Scientist: The target is the O-methyltransferase MdmC.

Target sequence: MEPVTAELIERIDACIEALFAPSDPVLARNIADAQAAGLPSFQVSPNQGRLLYLLAKLIGARRVLEIGTLGGYSATWLARALPADGLLVTLELNPRHAEVARRSLERAAITPRLDLRVGPAADSLRDLIRSAVPPFDLVFLDADKSGYVEYLGLVLELVRPGALILADNVIRHGLVIDPSPGDPNDAGAKAYNEAIASDPRLESLILPIVRARVDGLATSMVR

Starting nanobody, numbered sequentially: EVQLQASGGGFVQPGGSLRLSCAASGSYISNREVGWFRQAPGKEREFVSAIGPSGGGGSYYADSVKGRFTISRDNSKNTVYLQMNSLRAEDTATYYCAPIRYSKSSDGYVYWGQGTQVTVSS

This is the structural model for those sequences.
Amino acid sequence: MEPVTAELIERIDACIEALFAPSDPVLARNIADAQAAGLPSFQVSPNQGRLLYLLAKLIGARRVLEIGTLGGYSATWLARALPADGLLVTLELNPRHAEVARRSLERAAITPRLDLRVGPAADSLRDLIRSAVPPFDLVFLDADKSGYVEYLGLVLELVRPGALILADNVIRHGLVIDPSPGDPNDAGAKAYNEAIASDPRLESLILPIVRARVDGLATSMVR
Amino acid sequence: EVQLQASGGGFVQPGGSLRLSCAASGSYISNREVGWFRQAPGKEREFVSAIGPSGGGGSYYADSVKGRFTISRDNSKNTVYLQMNSLRAEDTATYYCAPIRYSKSSDGYVYWGQGTQVTVSS
Repeated sequence: MEPVTAELIERIDACIEALFAPSDPVLARNIADAQAAGLPSFQVSPNQGRLLYLLAKLIGARRVLEIGTLGGYSATWLARALPADGLLVTLELNPRHAEVARRSLERAAITPRLDLRVGPAADSLRDLIRSAVPPFDLVFLDADKSGYVEYLGLVLELVRPGALILADNVIRHGLVIDPSPGDPNDAGAKAYNEAIASDPRLESLILPIVRARVDGLATSMVR
Repeated sequence: EVQLQASGGGFVQPGGSLRLSCAASGSYISNREVGWFRQAPGKEREFVSAIGPSGGGGSYYADSVKGRFTISRDNSKNTVYLQMNSLRAEDTATYYCAPIRYSKSSDGYVYWGQGTQVTVSS
């Protein structure tokens, strides 16, 4: 049996992207503009972006909440899955990142309404709850993992039965098994995984994503 | 991580031409999207052009250079080129090349290198 190596994983990734992630000038420009502005390249891969898109399409999502905008890459994929009268709400802590994302989403000519909120995600989530907004069909957590359990609690007040809650980076290269003492993101991801496993309101799995580093997407359906 | 080095800069008169090269040592870049960027003194770095992977990618240009610049790739030389024609004073900048389409599994930051200076002056 051939062992899994970094070289094999890179070849597998390249093969998959060659087949299913054709050139897309809008998405390429999004990444390039973020890089030029000095944003870190923490966006999902093209294959992961397409997964978000397909999941949103499959459930007929009309209202999507994203926590962690960065340069707007995943936001572009999610927006493409929505109808023209749909809504994407995306939350970003860093106002400079938010401004880059806003310009990129405008250049992408996304069709749904965009509500990009700047500030601590928990504050924005509480504001949404206070406003009694219609519930979301899909939520994507892709921010500080140390906050994930808190965000989950707030998000559960904002979703409908049958909604999907997706959380990226929940395996952390295996560090969720034995979290690093100095990295609250490892402990936060572990706590999140335990929370979704024990919450009777959720039916959950973790989809491992094997890239240069092993990670995973937690996938929860609201009962 | 793949590190790319830009070269081919120089002094040129307005209306002139230059061809920049972007090469990777030790790494194969044919399956990577590669972008050109520039930074003028006192300005933020900006996107110039990008080319997709071999066999599947198109070419993209910032509005300010469309029609004047052409990006291309030669996989036998593991090199991406930027042909710059009809150069203007506002094209004066340090030019950089870098891979695009980083995954989350990287350290997150682009290594820009020293770049190559293009100066358009009469």

Structures and binding effects alike are predictions from computer-generated interfaces, not measurements.

In the binder's CDR3, Pro99's backbone hydrogen-bonds to target Gln35, and Asp107 grazes target Phe42. Is the Pro99Ala, Asp107Lys mutant better, worse or the same?

Colleague: Far worse, by prediction. No reliable binding arrangement emerges. Losing proline's rigidity or reversing the charge could be responsible.

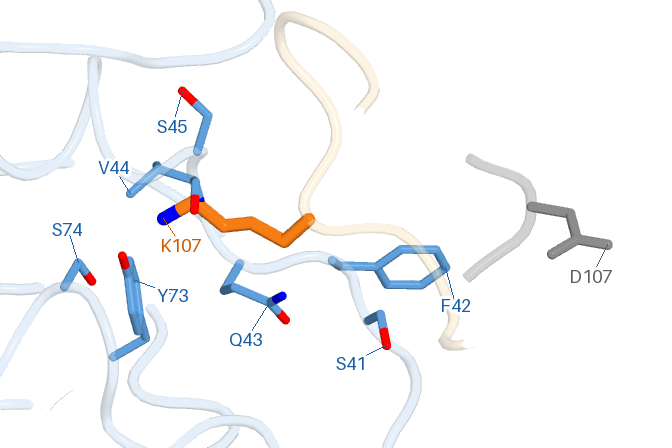
Asp107Lys, overlaid on the parent's pose near target Ser41, Phe42 and Gln43, with the old side chain gray, the new orange and target residues blue. Each close-up shows one of several predicted models, with close polar atoms joined by dashes; the text counts only contacts that most of the models share.

Scientist: CDR3's Tyr109 rests on target Pro40, and Val110 on Gln35. What do Tyr109Met and Val110His do?

Colleague: They leave predicted binding about unchanged, so the parent stays. Met109 finds no lasting contact, while His110 meets Gln35 and hydrogen-bonds to target Leu39's backbone. Loss and gain may cancel.

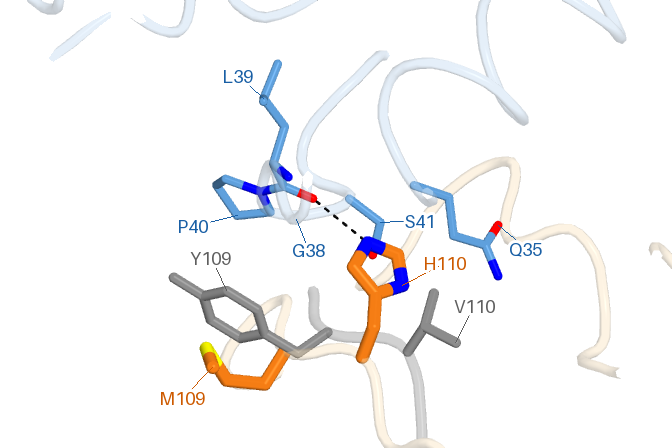
Tyr109Met and Val110His near target Gln35, Leu39 and Pro40.

Scientist: CDR3's Ile100 lies against target Ile31 and Ala32, and Gly108 pairs backbones with Ser41. True or false: Ile100Phe with Gly108Trp would outperform the parent.

Colleague: False, it is predicted to underperform badly, with no credible pose. Either large ring might crowd the interface.

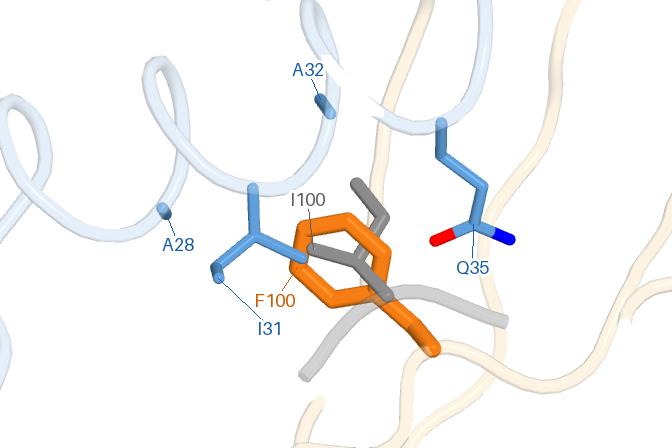
Ile100Phe near target Ile31 and Ala32.

Scientist: CDR2's Gly56 brushes target Ser23. True or false: Gly56Phe strengthens binding when combined with Ile100Val, at that Ile31 and Ala32 contact.

Colleague: False; predicted binding gets much weaker, and the pose is uncertain. Valine may underfill the patch, or phenylalanine may disturb CDR2.

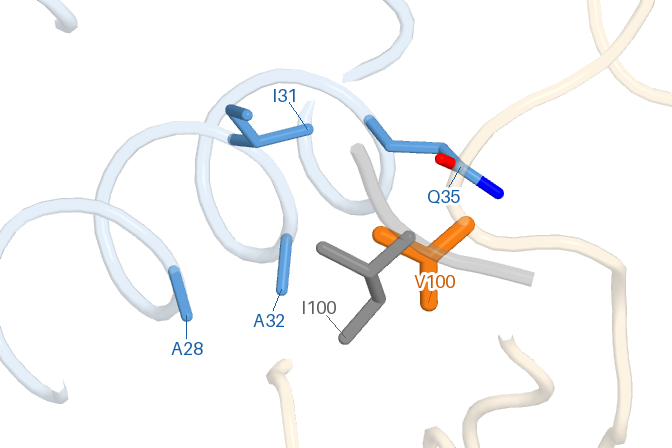
Ile100Val near target Ile31 and Ala32.

Scientist: CDR2's Gly58 grazes target Ser23, and CDR3's Arg101 skims Ile31, Gln35 and Gln43. Gly58Ala with Arg101Gly: good idea or bad?

Colleague: Good idea, predicted affinity rises, and this becomes the parent. Ala58 still only grazes Ser23, but Gly101's backbone hydrogen-bonds to Gln35. Binder Tyr109 gains target Gly38 and Leu39, though binder Lys104 loses several contacts. Shedding arginine may let the loop settle closer, but neither mutation is isolated.

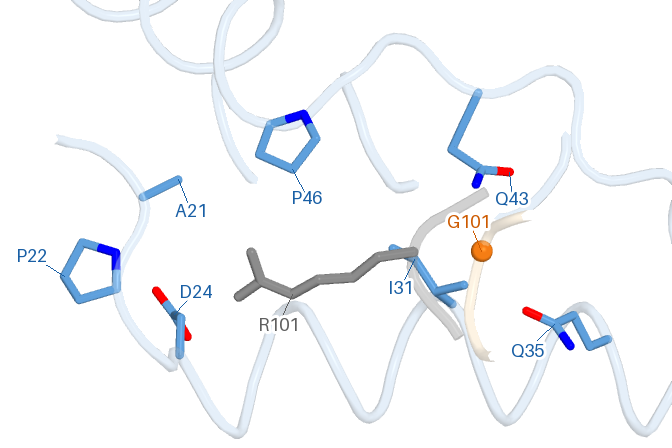
Arg101Gly near target Ile31, Gln35 and Gln43.

Scientist: Gly108 has that backbone bond to target Ser41. Is Gly108Tyr alone better, worse or the same?

Colleague: Worse, as modelled. The bond survives and the ring reaches target Phe42, but binder Tyr109 loses Gly38. The loop may need glycine's small size or flexibility here.

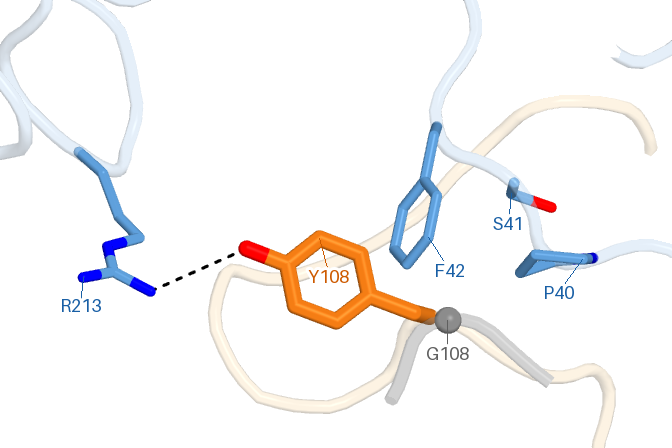
Gly108Tyr near target Pro40, Ser41 and Phe42.

Scientist: Val110 leans on target Gln35. Explain what Val110Thr does.

Colleague: It enhances predicted binding and is carried forward. Thr110 hydrogen-bonds to Gln35, and binder Lys104 gains a salt bridge with target Glu10. Threonine keeps valine's shape while adding a hydroxyl, which probably suits glutamine's amide.

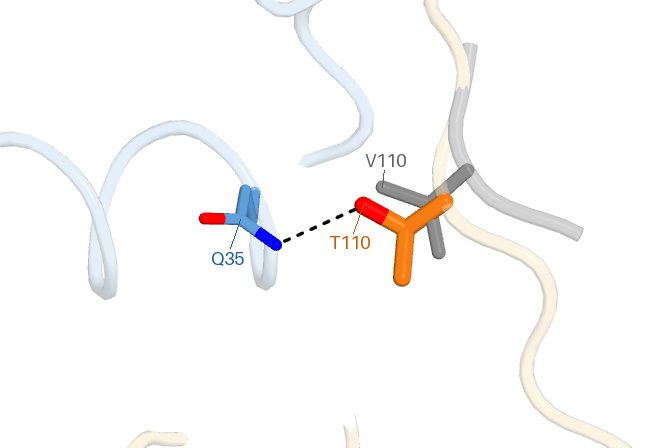
Val110Thr beside target Gln35.

Scientist: Gly101's backbone now bonds to target Gln35 and Ser41. True or false: Gly101Pro would beat the parent.

Colleague: False, it is expected to fall far short, with no dependable pose. Proline lacks a backbone NH and restricts the chain, which could disrupt those bonds.

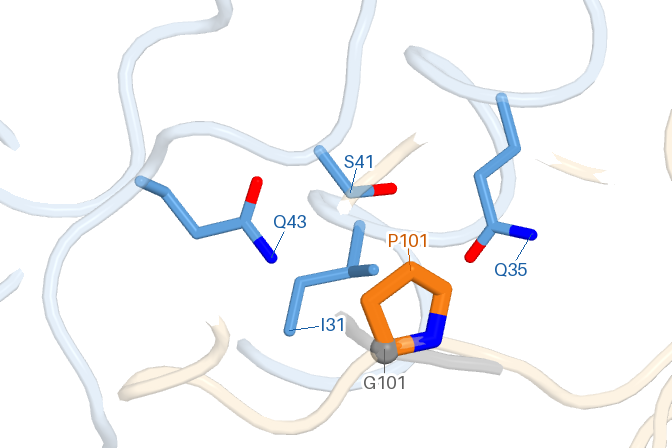
Gly101Pro, overlaid on the parent's pose near target Gln35 and Ser41.

Scientist: CDR2's Ser54 has no stable contact, and CDR3's Lys104 pairs with target Glu10. True or false: Ser54Arg with Lys104Tyr strengthens binding.

Colleague: False; computed binding weakens. Arg54 just grazes target Ala18, and Tyr104 rests on Ala212, probably a poor exchange for the salt bridge.

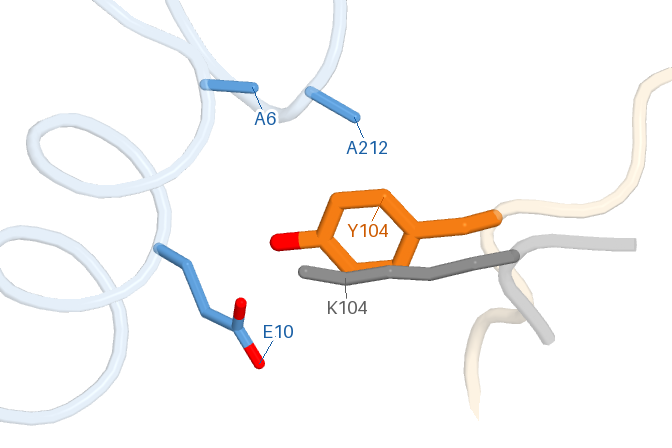
Lys104Tyr near target Glu10 and Ala212.

Scientist: CDR3's Tyr102 lies against target Arg211. Tyr102Glu, together with Lys104Tyr at the Glu10 bridge: good idea or bad?

Colleague: Bad idea; predicted binding drops. Glu102 forms a salt bridge with Arg211, but Tyr104 holds nothing steadily. Both Lys104Tyr mutants lose ground, which suggests the lysine matters without isolating it.

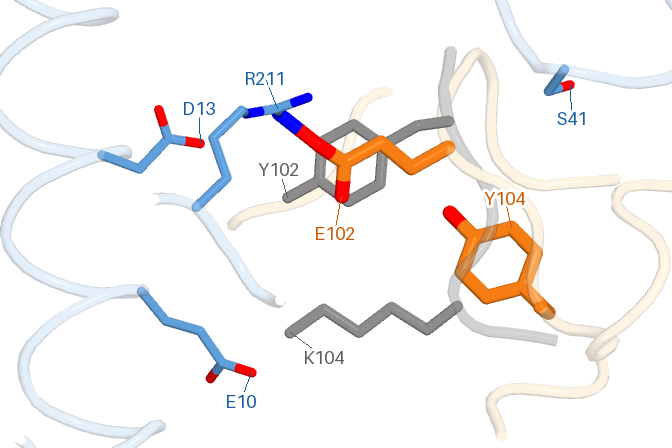
Tyr102Glu and Lys104Tyr near target Glu10 and Arg211.

Scientist: CDR1's Glu33 skims target Ala28, and Tyr102 still meets Arg211. Is Glu33Met with Tyr102Gln better, worse or the same?

Colleague: Better, by prediction, making it the new parent. Met33 packs against Ala28. Gln102 hydrogen-bonds to target Gln43's backbone and contacts Val44 and Ser45, while binder Ser103 pairs backbones with Ser41. Methionine plausibly suits the nonpolar alanine, and glutamine the exposed backbone; either could drive the gain.

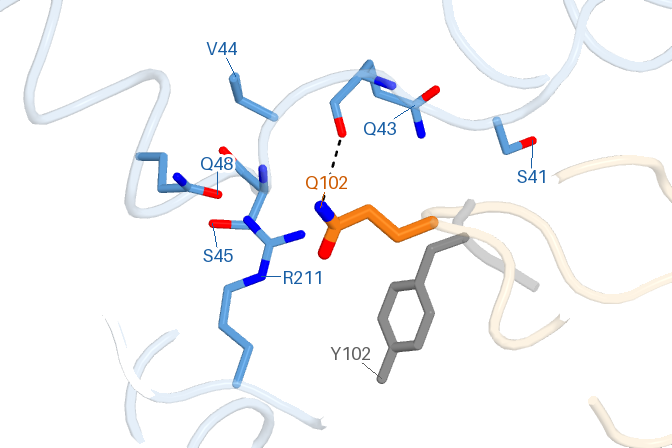
Tyr102Gln near target Gln43, Val44 and Ser45.

Scientist: Gly101 bonds to target Gln35 and Ser41, and Ser103 to Ser41. What do Gly101Asp and Ser103Glu do?

Colleague: They severely impair modelled binding. Asp101's backbone bonds to Gln43 instead, and binder Gln102 loses its hold on Gln43 through Ser45. Glu103 bridges to target Arg211 but sits near Asp13 and Glu17. Lost bonds and charge repulsion likely outweigh that bridge.

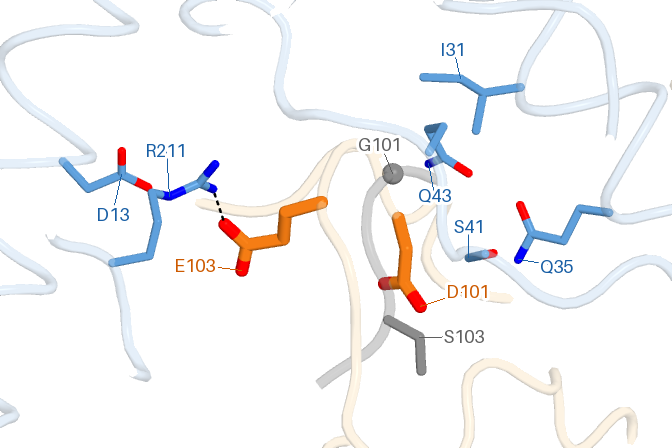
Gly101Asp and Ser103Glu near target Asp13, Gln43 and Arg211.

Scientist: CDR2's Gly57 brushes target Ser23. True or false: Gly57Ser would outperform the parent.

Colleague: False, they roughly tie in prediction, and glycine stays. Ser57 makes no lasting contact, so this position seems peripheral.

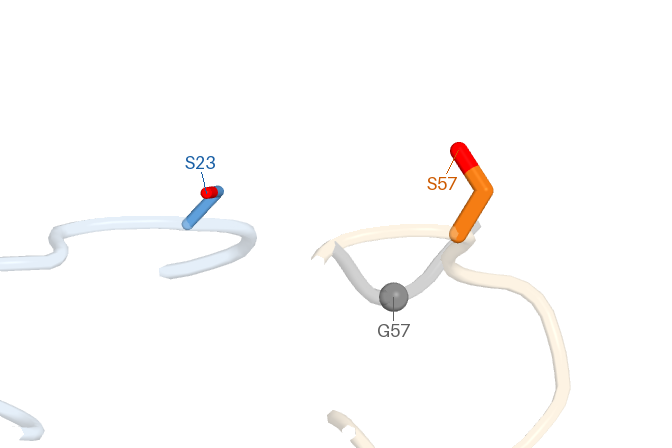
Gly57Ser near target Ser23.

Scientist: Gly108 bonds to target Ser41, and Tyr109 covers Gly38, Leu39 and Pro40. True or false: Gly108Trp with Tyr109Arg strengthens binding.

Colleague: False; predicted binding gets far weaker. Trp108 keeps the bond and meets target Pro40 and Phe42, but Arg109 has no steady partner, and binder Gly101 and Gln102 each lose a hydrogen bond. Added bulk or the missing tyrosine may shift the loop.

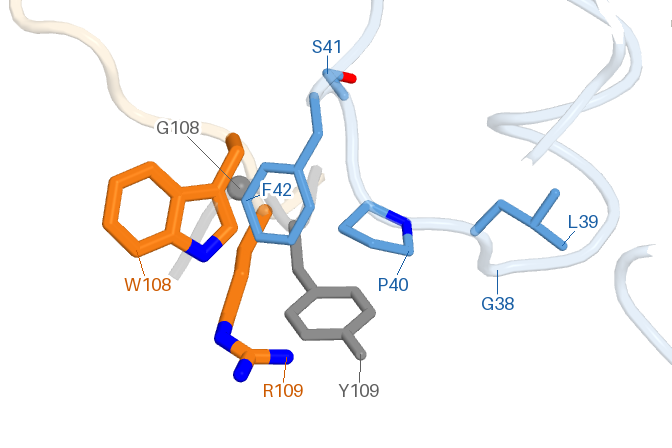
Gly108Trp and Tyr109Arg along target Gly38 through Phe42.

Scientist: Gln102 holds target Gln43 through Ser45, and Thr110 bonds to Gln35. Reverting with Gln102Tyr and Thr110Val: good idea or bad?

Colleague: Bad idea; expected binding drops sharply. Tyr102 merely grazes target Arg211, Val110 touches Gln35 without bonding, and binder Gly101 and Ser103 both release Ser41. These hydrogen bonds may support one another.

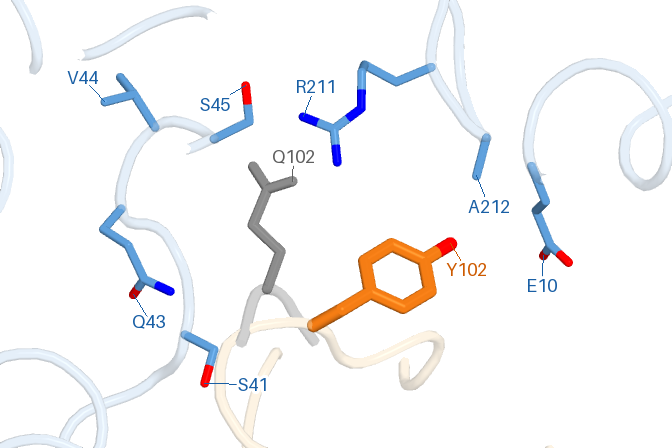
Gln102Tyr near target Gln43, Val44 and Arg211.

Scientist: Gly101 and Thr110 both bond to target Gln35, and Gly101 also to Ser41. Is Gly101Val with Thr110Ala better, worse or the same?

Colleague: Far worse, as computed. Val101's backbone bonds to Gln35 and Gln43, and it rests against Ser41, but binder Gln102 trades its usual partners for target Ile31. Ala110 touches Gln35 without a hydroxyl to offer. As with aspartate, a side chain at 101 may displace its neighbor.

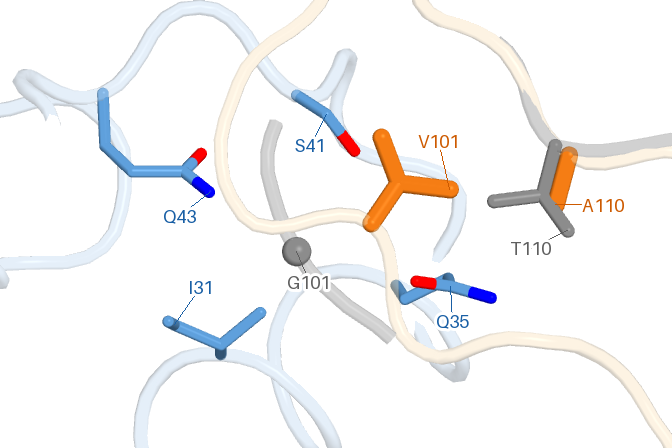
Gly101Val and Thr110Ala near target Gln35, Ser41 and Gln43.

Scientist: Ile100 contacts target Ile31 and Ala32, and Gln102 bonds to Gln43's backbone. What do Ile100Leu and Gln102Glu do?

Colleague: They impair predicted binding. Leu100 keeps only Ala32, and Glu102 just skims target Ser41 and Arg211. Leucine branches differently and glutamate lacks glutamine's hydrogen-bond donor, so both may contribute.

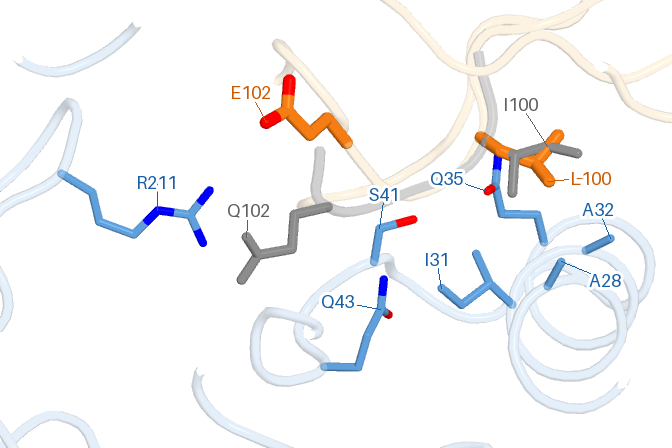
Ile100Leu and Gln102Glu near target Ile31, Ala32 and Gln43.

Scientist: Which design is best overall?

Colleague: The one carrying Glu33Met, Gly58Ala, Arg101Gly, Tyr102Gln and Val110Thr. It is predicted to bind far better than the start, with a confidently modelled interface.

Final sequence: EVQLQASGGGFVQPGGSLRLSCAASGSYISNRMVGWFRQAPGKEREFVSAIGPSGGGASYYADSVKGRFTISRDNSKNTVYLQMNSLRAEDTATYYCAPIGQSKSSDGYTYWGQGTQVTVSS

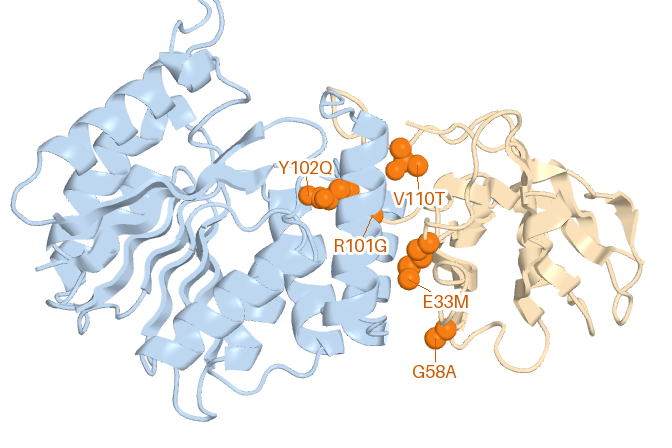
The final complex, with the target pale blue, the binder pale orange and the changed side chains as orange spheres.

Scientist: What does this target want from a binder?

Colleague: The predictions favor nonpolar cover for the target helix around Ala28, Ala32 and Ala36, supplied by binder Met33, Ile100 and the framework aromatics Phe37, Phe47, Tyr60 and Trp112. Those aromatics were never varied, nor was framework Glu44, which pairs with target Arg96.

They also favor a CDR3 rich in hydrogen bonds. Binder Pro99, Gly101 and Thr110's hydroxyl engage target Gln35; the backbones of Gly101, Ser103 and Gly108 engage Ser41; and Gln102's neutral amide suits Gln43's backbone. Tyr109's ring covers target Gly38 through Pro40, and Lys104 offers Glu10 a positive charge.

They disfavor proline at binder position 101 and a bulky ring at 108. On evidence from paired mutations only, they also argue against other side chains at 101, replacing Ile100 or Lys104, and acidic residues at 102 or 103, even when these reach target Arg211.